The target was an HTH arsR-type domain-containing protein from Microbacterium sp. TPD7012.

Target sequence: MTTTRDQGPESSQLAVYFEPRVSSPTMSKHAVSQPNEDRGREGKLQLELSEIVQTLGIPLLRLRILMAVRNAPYSTGTELMRHVECCRSALHNHLRILEAGGFVVHDVRHVDWSDKPVRVYAAISERCEDAAWALFDAVAGE

Starting nanobody, numbered sequentially along the chain: EVQLVESGGGLVQAGGSLRLSCVASGINIELNLLAWYRQPPGNERDWVATILDDKTFYADSVKGRFTVSRDNAKNTLYLQMNSLEPEDTATYYCWDDDNDIWGQGTLVTVSS

Computed backbone of the complex, before any changes:
């Protein structure tokens, strides 16, 4: 189920759910769906994101840590350090801030590969969504 | 300066008890994952106990005999060791996982 925002007349999006299946089987276009152009656009967007967060005073490392936790739930601190390439104290300083803000939680689990428990992290999707909409409303809302 | 300082080690007879303390300075340990390790003579460090929030965890060899706790007002981690055995003889270290910091260790010797 797709959660939709209030999309007043100016923000309305064309629904694609009325696509007719009357088109005959054609050569599959997904093999030529422009993956290289998409990568170029993603690279440009990521550079712009970095400039935007720096201008707004959002620490890029903290955002990268949140993204890493969101994309790989139940990662350990060691796994996060390796992915984000930061030292342990910096990682945990940012994780504590994210936890205080309600974006991330930790748990301690027993795992088969270790006699000692390991600490793992997960992102709180509802909080991340709420923050994204609040920022959208503040910057570009009506 | 950030440091962890253990104390409370010593010589004790088998069946006895000791309480180790680990006082932190320069950092606040209230929200940190803290652990006790021990290094028997001539061996590697072994995990003993972990505390995070209100949860505690113990190695099988010490479960039921050792209790880890913390006093946030004193910024201090504790290890209560009961029913000590000669095999518990080791240098005991506290560890702060959040900052990757070890104490200097305190020696516990359990005589038979």
């Amino acid at each position: 189920m797709t959660t939709t925002r209030d999309q007043g007349p100016e923000s309305s999006q064309l629904a694609v759910y009325f696509e007719p299946r009357v088109s005959s089987p054609t050569m599959s276009k997904h093999a030529v769906s422009q993956p290289n152009e998409d990568r170029g656009r993603e690279g440009k967007l990521q550079l712009e994101l970095s400039e935007i967060v720096q201008t707004l005073g959002i620490p890029l490392l903290r955002l990268r840590i949140l993204m890493a936790v969101r994309n790989a739930p139940y990662s350990t601190g060691t796994e996060l350090m390796r992915h984000v390439e930061c030292c342990r104290s910096a990682l945990h300083n940012h994780l504590r801030i994210l936890e205080a803000g309600g974006f991330v939680v930790h748990d301690v689990r027993h795992v088969d590969w270790s006699d000692k428990p390991v600490r793992v992290y997960a992102a709180i999707s509802e909080r991340c969504e709420d923050a994204a909409w609040a920022l959208f409303d503040a910057v570009a809302g009506e | 300066e950030v440091q962890l300082v253990e104390s409370g080690g010593g010589l004790v007879q088998a069946g006895g008890s000791l309480r180790l303390s680990c006082v932190a300075s320069g950092i606040n340990i209230e929200l940190n994952l803290l652990a006790w390790y021990r290094q028997p003579p001539g061996n590697e460090r072994d995990w003993v106990a972990t505390i995070l929030d209100d949860k505690t965890f113990y190695a099988d060899s010490v479960k039921g005999r050792f209790t880890v706790s913390r006093d946030n007002a004193k910024n201090t981690l504790y290890l209560q060791m009961n029913s000590l055995e000669p095999e518990d003889t080791a240098t005991y270290y506290c560890w702060d996982d959040d900052n990757d910091i070890w104490g200097q260790g305190t020696l516990v010797t359990v005589s038979s």

Every structure and outcome here was computed, and none was measured in an assay.

## Trial 1: Positions 31, 33 and 98

L31A+L33P+D98Y brought a large decrease in predicted binding. The binder's Leu31 and Leu33, in CDR1, had rested against the target's Arg96 and Arg119, while Asp98 in CDR3 formed salt bridges with both arginines. The variant could not be placed reliably, perhaps because it gave up that charge pairing along with both leucines.

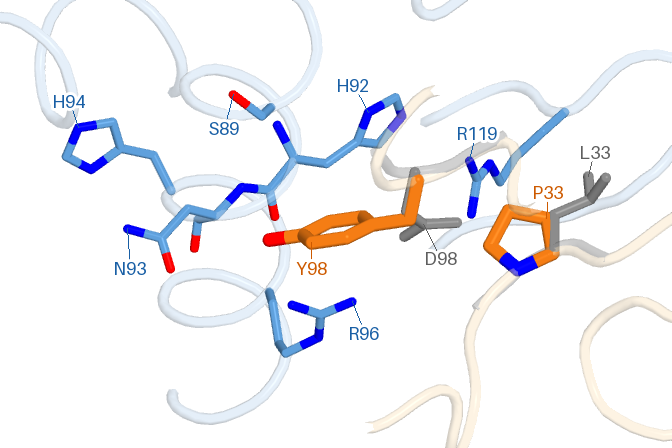
D98Y and L33P laid onto the earlier pose near the target's His92, Arg96 and Arg119, with old side chains gray, new ones orange and target residues blue. Each close-up shows one of several predicted models, with close polar atoms joined by dashes; the text counts only contacts that most of the models share.

## Trial 2: Two CDR1 positions

The effect of L33Y+A35S on predicted binding was favorable, and the variant became the working design. Tyr33 kept the leucine's packing against the target's Arg119 and added a hydrogen bond to the backbone of its Pro117. Ser35 just brushed the target's Lys116. The binder shifted, losing its Leu52 contact with Val108 and its Lys55 salt bridge to Asp107, so the gains apparently outweighed both.

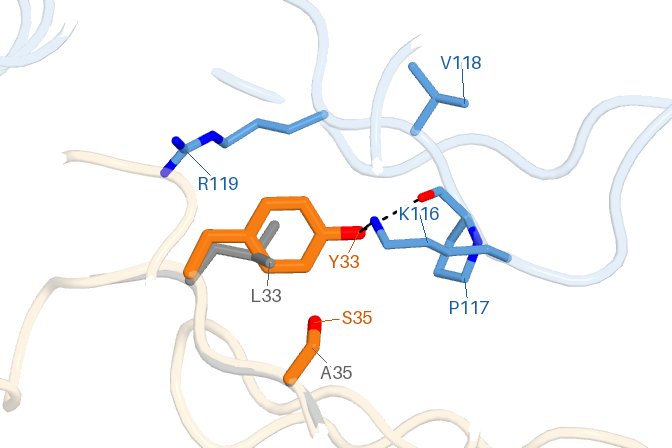
L33Y and A35S near the target's Lys116, Pro117 and Arg119, with the old binder laid onto the new pose.

## Trial 3: Positions 53, 57 and 97

D53E+F57Y+D97E had the predicted advantage over the working design and replaced it. In CDR3, the longer Glu97 kept a salt bridge to the target's Arg119 and traded Arg88 for Lys116, which may suit its reach. In CDR2, Tyr57 lay against the target's Val108 and Pro117 as phenylalanine had, and Glu53 lost the hydrogen bond to its His106. No single mutation could be credited.

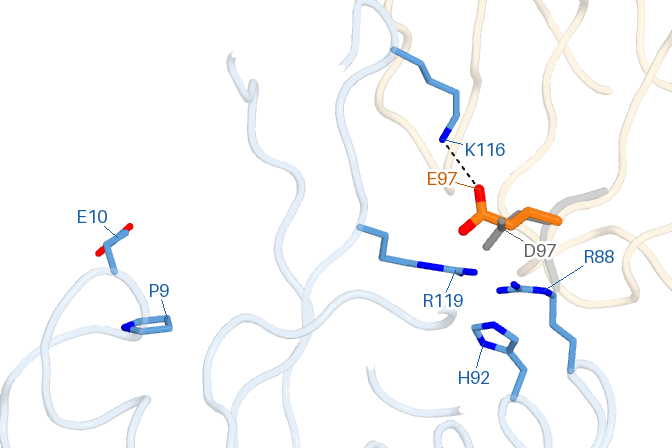
D97E among the target's Arg88, Lys116 and Arg119.

## Trial 4: Three reversions and position 98

For E53D+Y57F+E97D+D98E, the predicted change in binding was a large decrease, with no dependable pose. This was the trial 2 design plus D98E, which cast suspicion on the longer acid. Aspartate may fit better among the target's His92, Arg96 and Arg119.

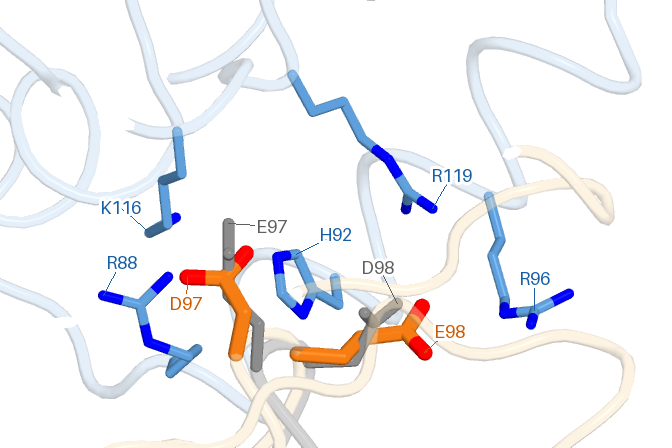
D98E and E97D near the target's His92, Arg96, Lys116 and Arg119.

## Trial 5: Positions 31, 35 and 52

L31G+S35D+L52V had a detrimental effect on modelled binding. Asp35 gained a salt bridge to the target's Lys116, but Gly31 and Val52 lost light contacts with its Arg96 and Arg119, respectively. Burying a charge costs favorable interactions with water, which a new ion pair may not repay.

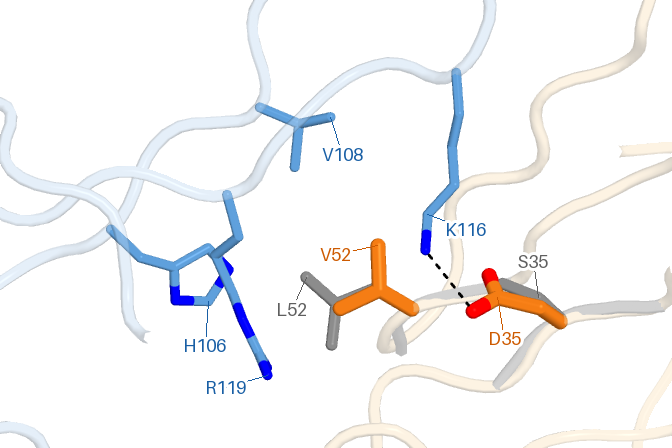
L52V and S35D near the target's His106, Val108, Lys116 and Arg119, with the old binder laid onto the new pose.

## Trial 6: Three hydrophobic replacements

Against L31M+Y33F+L52I, the working design held a wide predicted advantage. Phe33, lacking tyrosine's hydroxyl, still packed against the target's Arg119 but lost the Pro117 hydrogen bond and the Lys116 contact. Met31 made no lasting contact. Ile52 settled against the target's Arg119, while the binder's Glu97 left that arginine for Arg88.

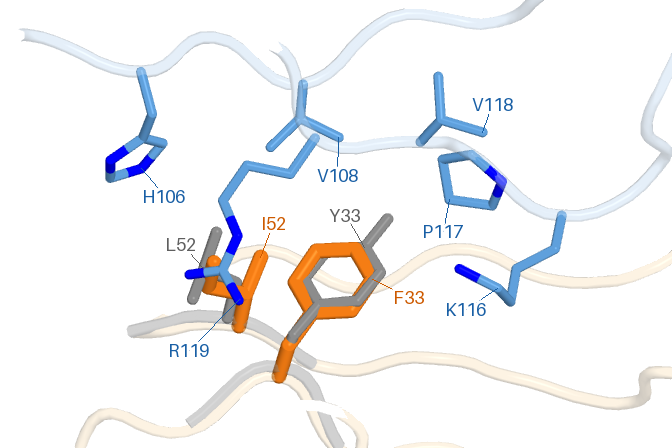
Y33F and L52I near the target's Val108, Lys116, Pro117 and Arg119.

## Trial 7: Moving charges

Predicted binding fell sharply with Y33D+Y57K+E97Y, and the pose shifted. Asp33 paired with the target's Lys116 in place of the tyrosine's contacts, and Lys57 left Val108 to hydrogen-bond with the target's Asp115 backbone. Tyr97 reached the target's Thr78, Arg88 and His92 but could form no salt bridges. The new contacts seemed poor substitutes for the old.

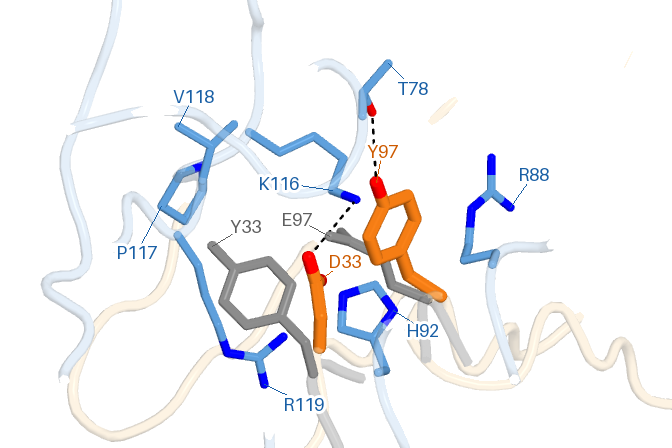
E97Y and Y33D near the target's Thr78, Arg88, His92, Lys116 and Arg119.

## Trial 8: CDR1 and CDR3 together

The computed effect of N32T+Y33F+W95N+D98E on binding was strongly detrimental. In a shifted pose, Thr32 lost its hydrogen bond to the target's Arg96, and Glu98 lost its salt bridge to the same residue. Phe33 again lacked the backbone hydrogen bond, and Asn95 gave up a faint contact with the target's Lys116. Releasing Arg96 at two points probably contributed.

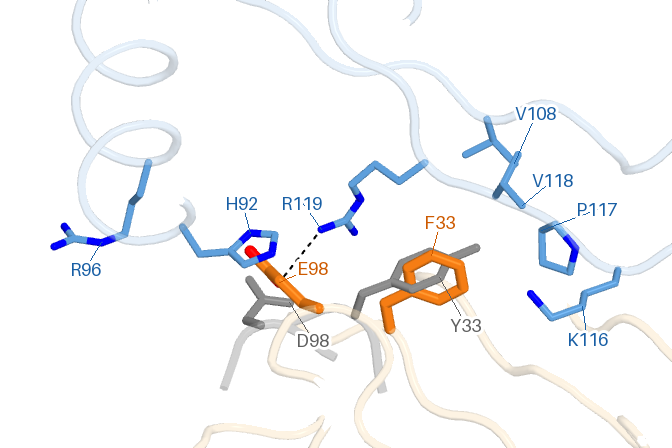
D98E and Y33F near the target's His92, Arg96, Pro117 and Arg119.

## Trial 9: Two aspartates

N32D+E53D tied with the working design in predicted binding and was not kept. Asp32 turned a hydrogen bond with the target's Arg96 into a salt bridge, and Asp53 regained the hydrogen bond to its His106. The contacts did not explain why no gain followed.

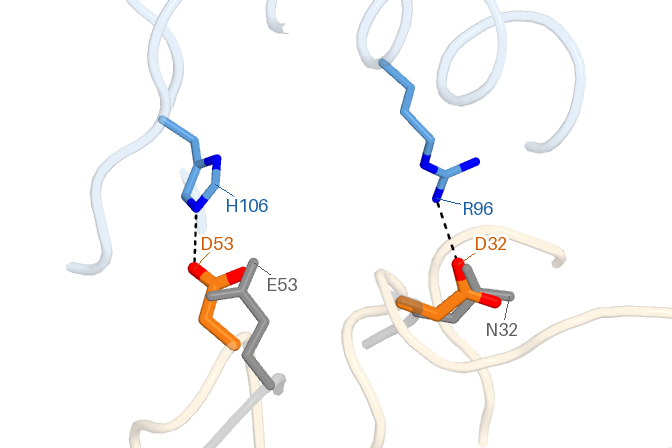
N32D and E53D beside the target's Arg96 and His106.

## Trial 10: Positions 33, 97 and 100

Y33G+E97V+D100F produced a large drop in predicted binding and left the pose uncertain. The binder lost its ring at 33, the acid that bridged the target's Lys116 and Arg119, and another acid near its Arg88. Little may have remained to hold those basic side chains.

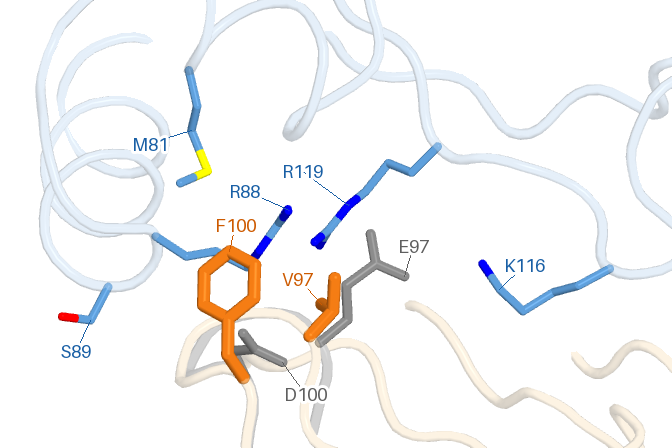
E97V and D100F laid onto the earlier pose near the target's Arg88, Lys116 and Arg119.

## Trial 11: Two glutamines and a glutamate

The effect of L31Q+Y33Q+D98E on predicted binding was very unfavorable, and no trustworthy pose emerged. Glutamine can hydrogen-bond, but it lacks the broad ring that Tyr33 had laid against the target's Lys116 and Arg119. The longer acid at 98 may also have hurt.

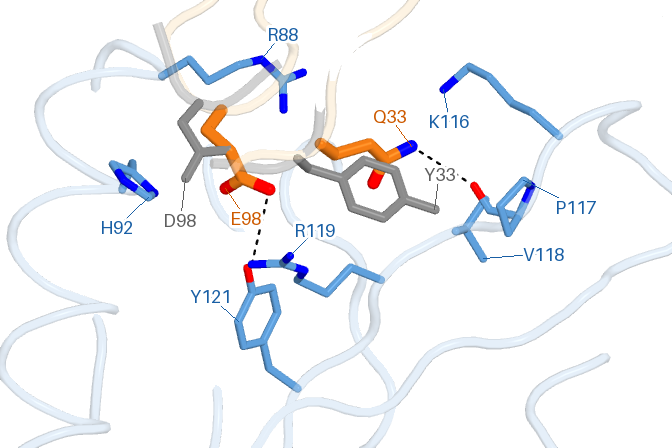
D98E and Y33Q near the target's His92, Lys116, Pro117 and Arg119.

## Trial 12: CDR1 and CDR2 together

L31F+N32D+T50A+K55R had the advantage in modelled binding and became the working design. Arg55 hydrogen-bonded to the target's His106, where lysine had made no stable contact, and Asp32 paired with its Arg96. Phe31 grazed the target's Arg96 and Arg119, while Ala50 gave up a faint touch on Lys116. Since N32D had been part of a tie in trial 9, the other mutations probably contributed.

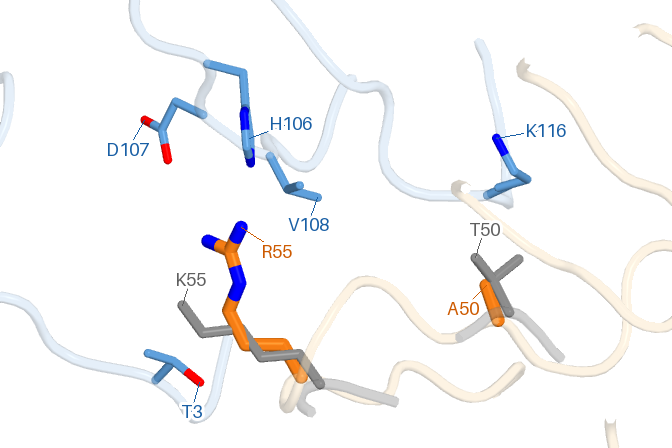
K55R and T50A near the target's His106, Val108 and Lys116.

## Trial 13: Positions 33, 54 and 57

The predicted change in binding for Y33F+D54T+Y57I was a steep decrease. Phe33 packed against the target's Val108, Lys116 and Arg119, yet again lacked the hydrogen bond to Pro117. Ile57 kept the target's Pro117 but lost Val108, and position 54 stayed out of contact. Every Phe33 variant fared badly, suggesting that the hydroxyl mattered, though none tested it alone.

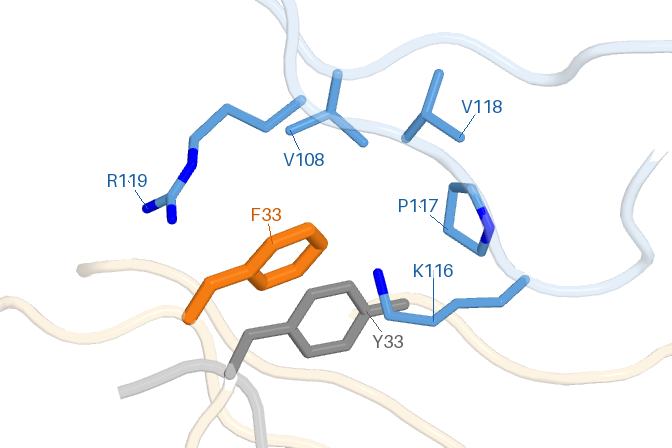
Y33F among the target's Val108, Lys116, Pro117 and Arg119.

## Trial 14: Positions 28, 52, 57 and 97

N28D+L52Y+Y57F+E97D was highly detrimental to predicted binding. Asp28 made no contact, Phe57 packed as tyrosine had, and Tyr52 added a hydrogen bond to the target's His106. The shorter Asp97 kept the target's Arg119 but swapped Lys116 for Arg88. That reversed the exchange in trial 3, hinting that Lys116 was the better partner.

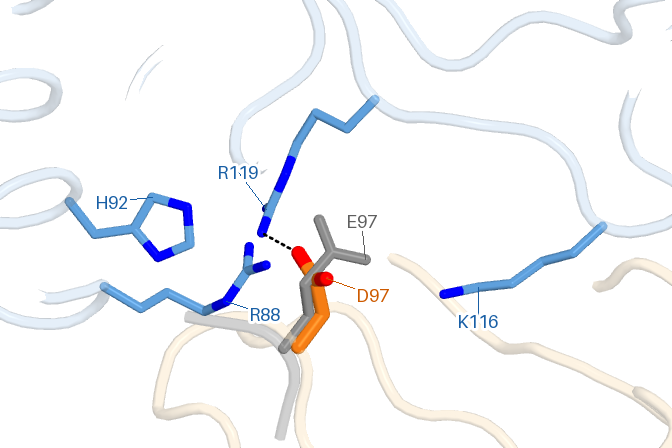
E97D among the target's Arg88, Lys116 and Arg119.

## Trial 15: Positions 35, 54, 56 and 100

Against S35G+D54Y+T56D+D100E, the predicted advantage stayed with the working design. Glu100 added a salt bridge to the target's Arg88, Gly35 lost a light contact with its Lys116, and the binder's positions 54 and 56 stayed clear of the target. The contacts offered no clear reason for the decline.

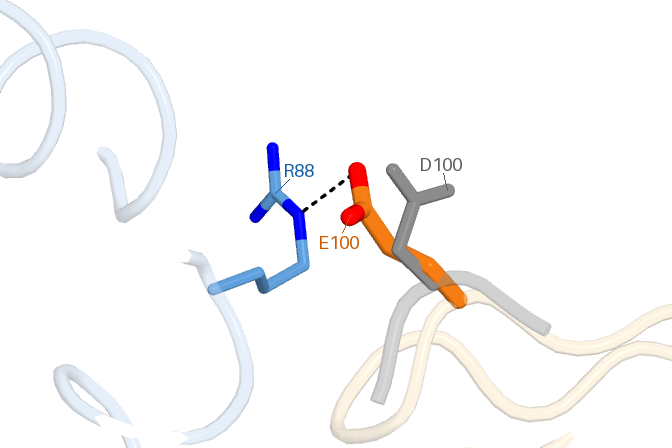
D100E beside the target's Arg88.

## What the predictions favor

The best design came from trial 12 and carried L31F+N32D+L33Y+A35S+T50A+D53E+K55R+F57Y+D97E. It had a confidently modelled interface and was predicted to bind far better than the starting nanobody.

Final sequence: EVQLVESGGGLVQAGGSLRLSCVASGINIEFDYLSWYRQPPGNERDWVAAILEDRTYYADSVKGRFTVSRDNAKNTLYLQMNSLEPEDTATYYCWDEDNDIWGQGTLVTVSS

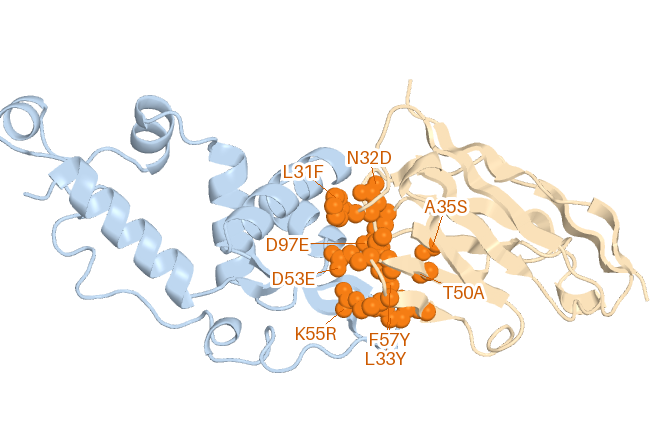
The final complex, with the target pale blue, the binder pale orange and side chains that differ from the start as orange spheres.

The predictions favor acids of the right length facing this basic surface: the binder's Glu97 for the target's Lys116 and Arg119, and its Asp98 for Arg96, Arg119 and neighboring His92. The binder's Asp32 also pairs with Arg96, and its Arg55 hydrogen-bonds to His106, though neither was shown to help alone.

They also favor aromatic rings around the target's Pro117. The binder's Tyr33 combines packing with a backbone hydrogen bond, Tyr57 covers the target's Val108 and Pro117, and the unmutated framework Trp47 lies against the loop from Asp115 to Pro117.

Although mutations always came in groups, the predictions argue against replacing the binder's Tyr33 or Tyr57, shortening or neutralizing Glu97, and lengthening Asp98. They also warn against treating an extra salt bridge as a gain in itself.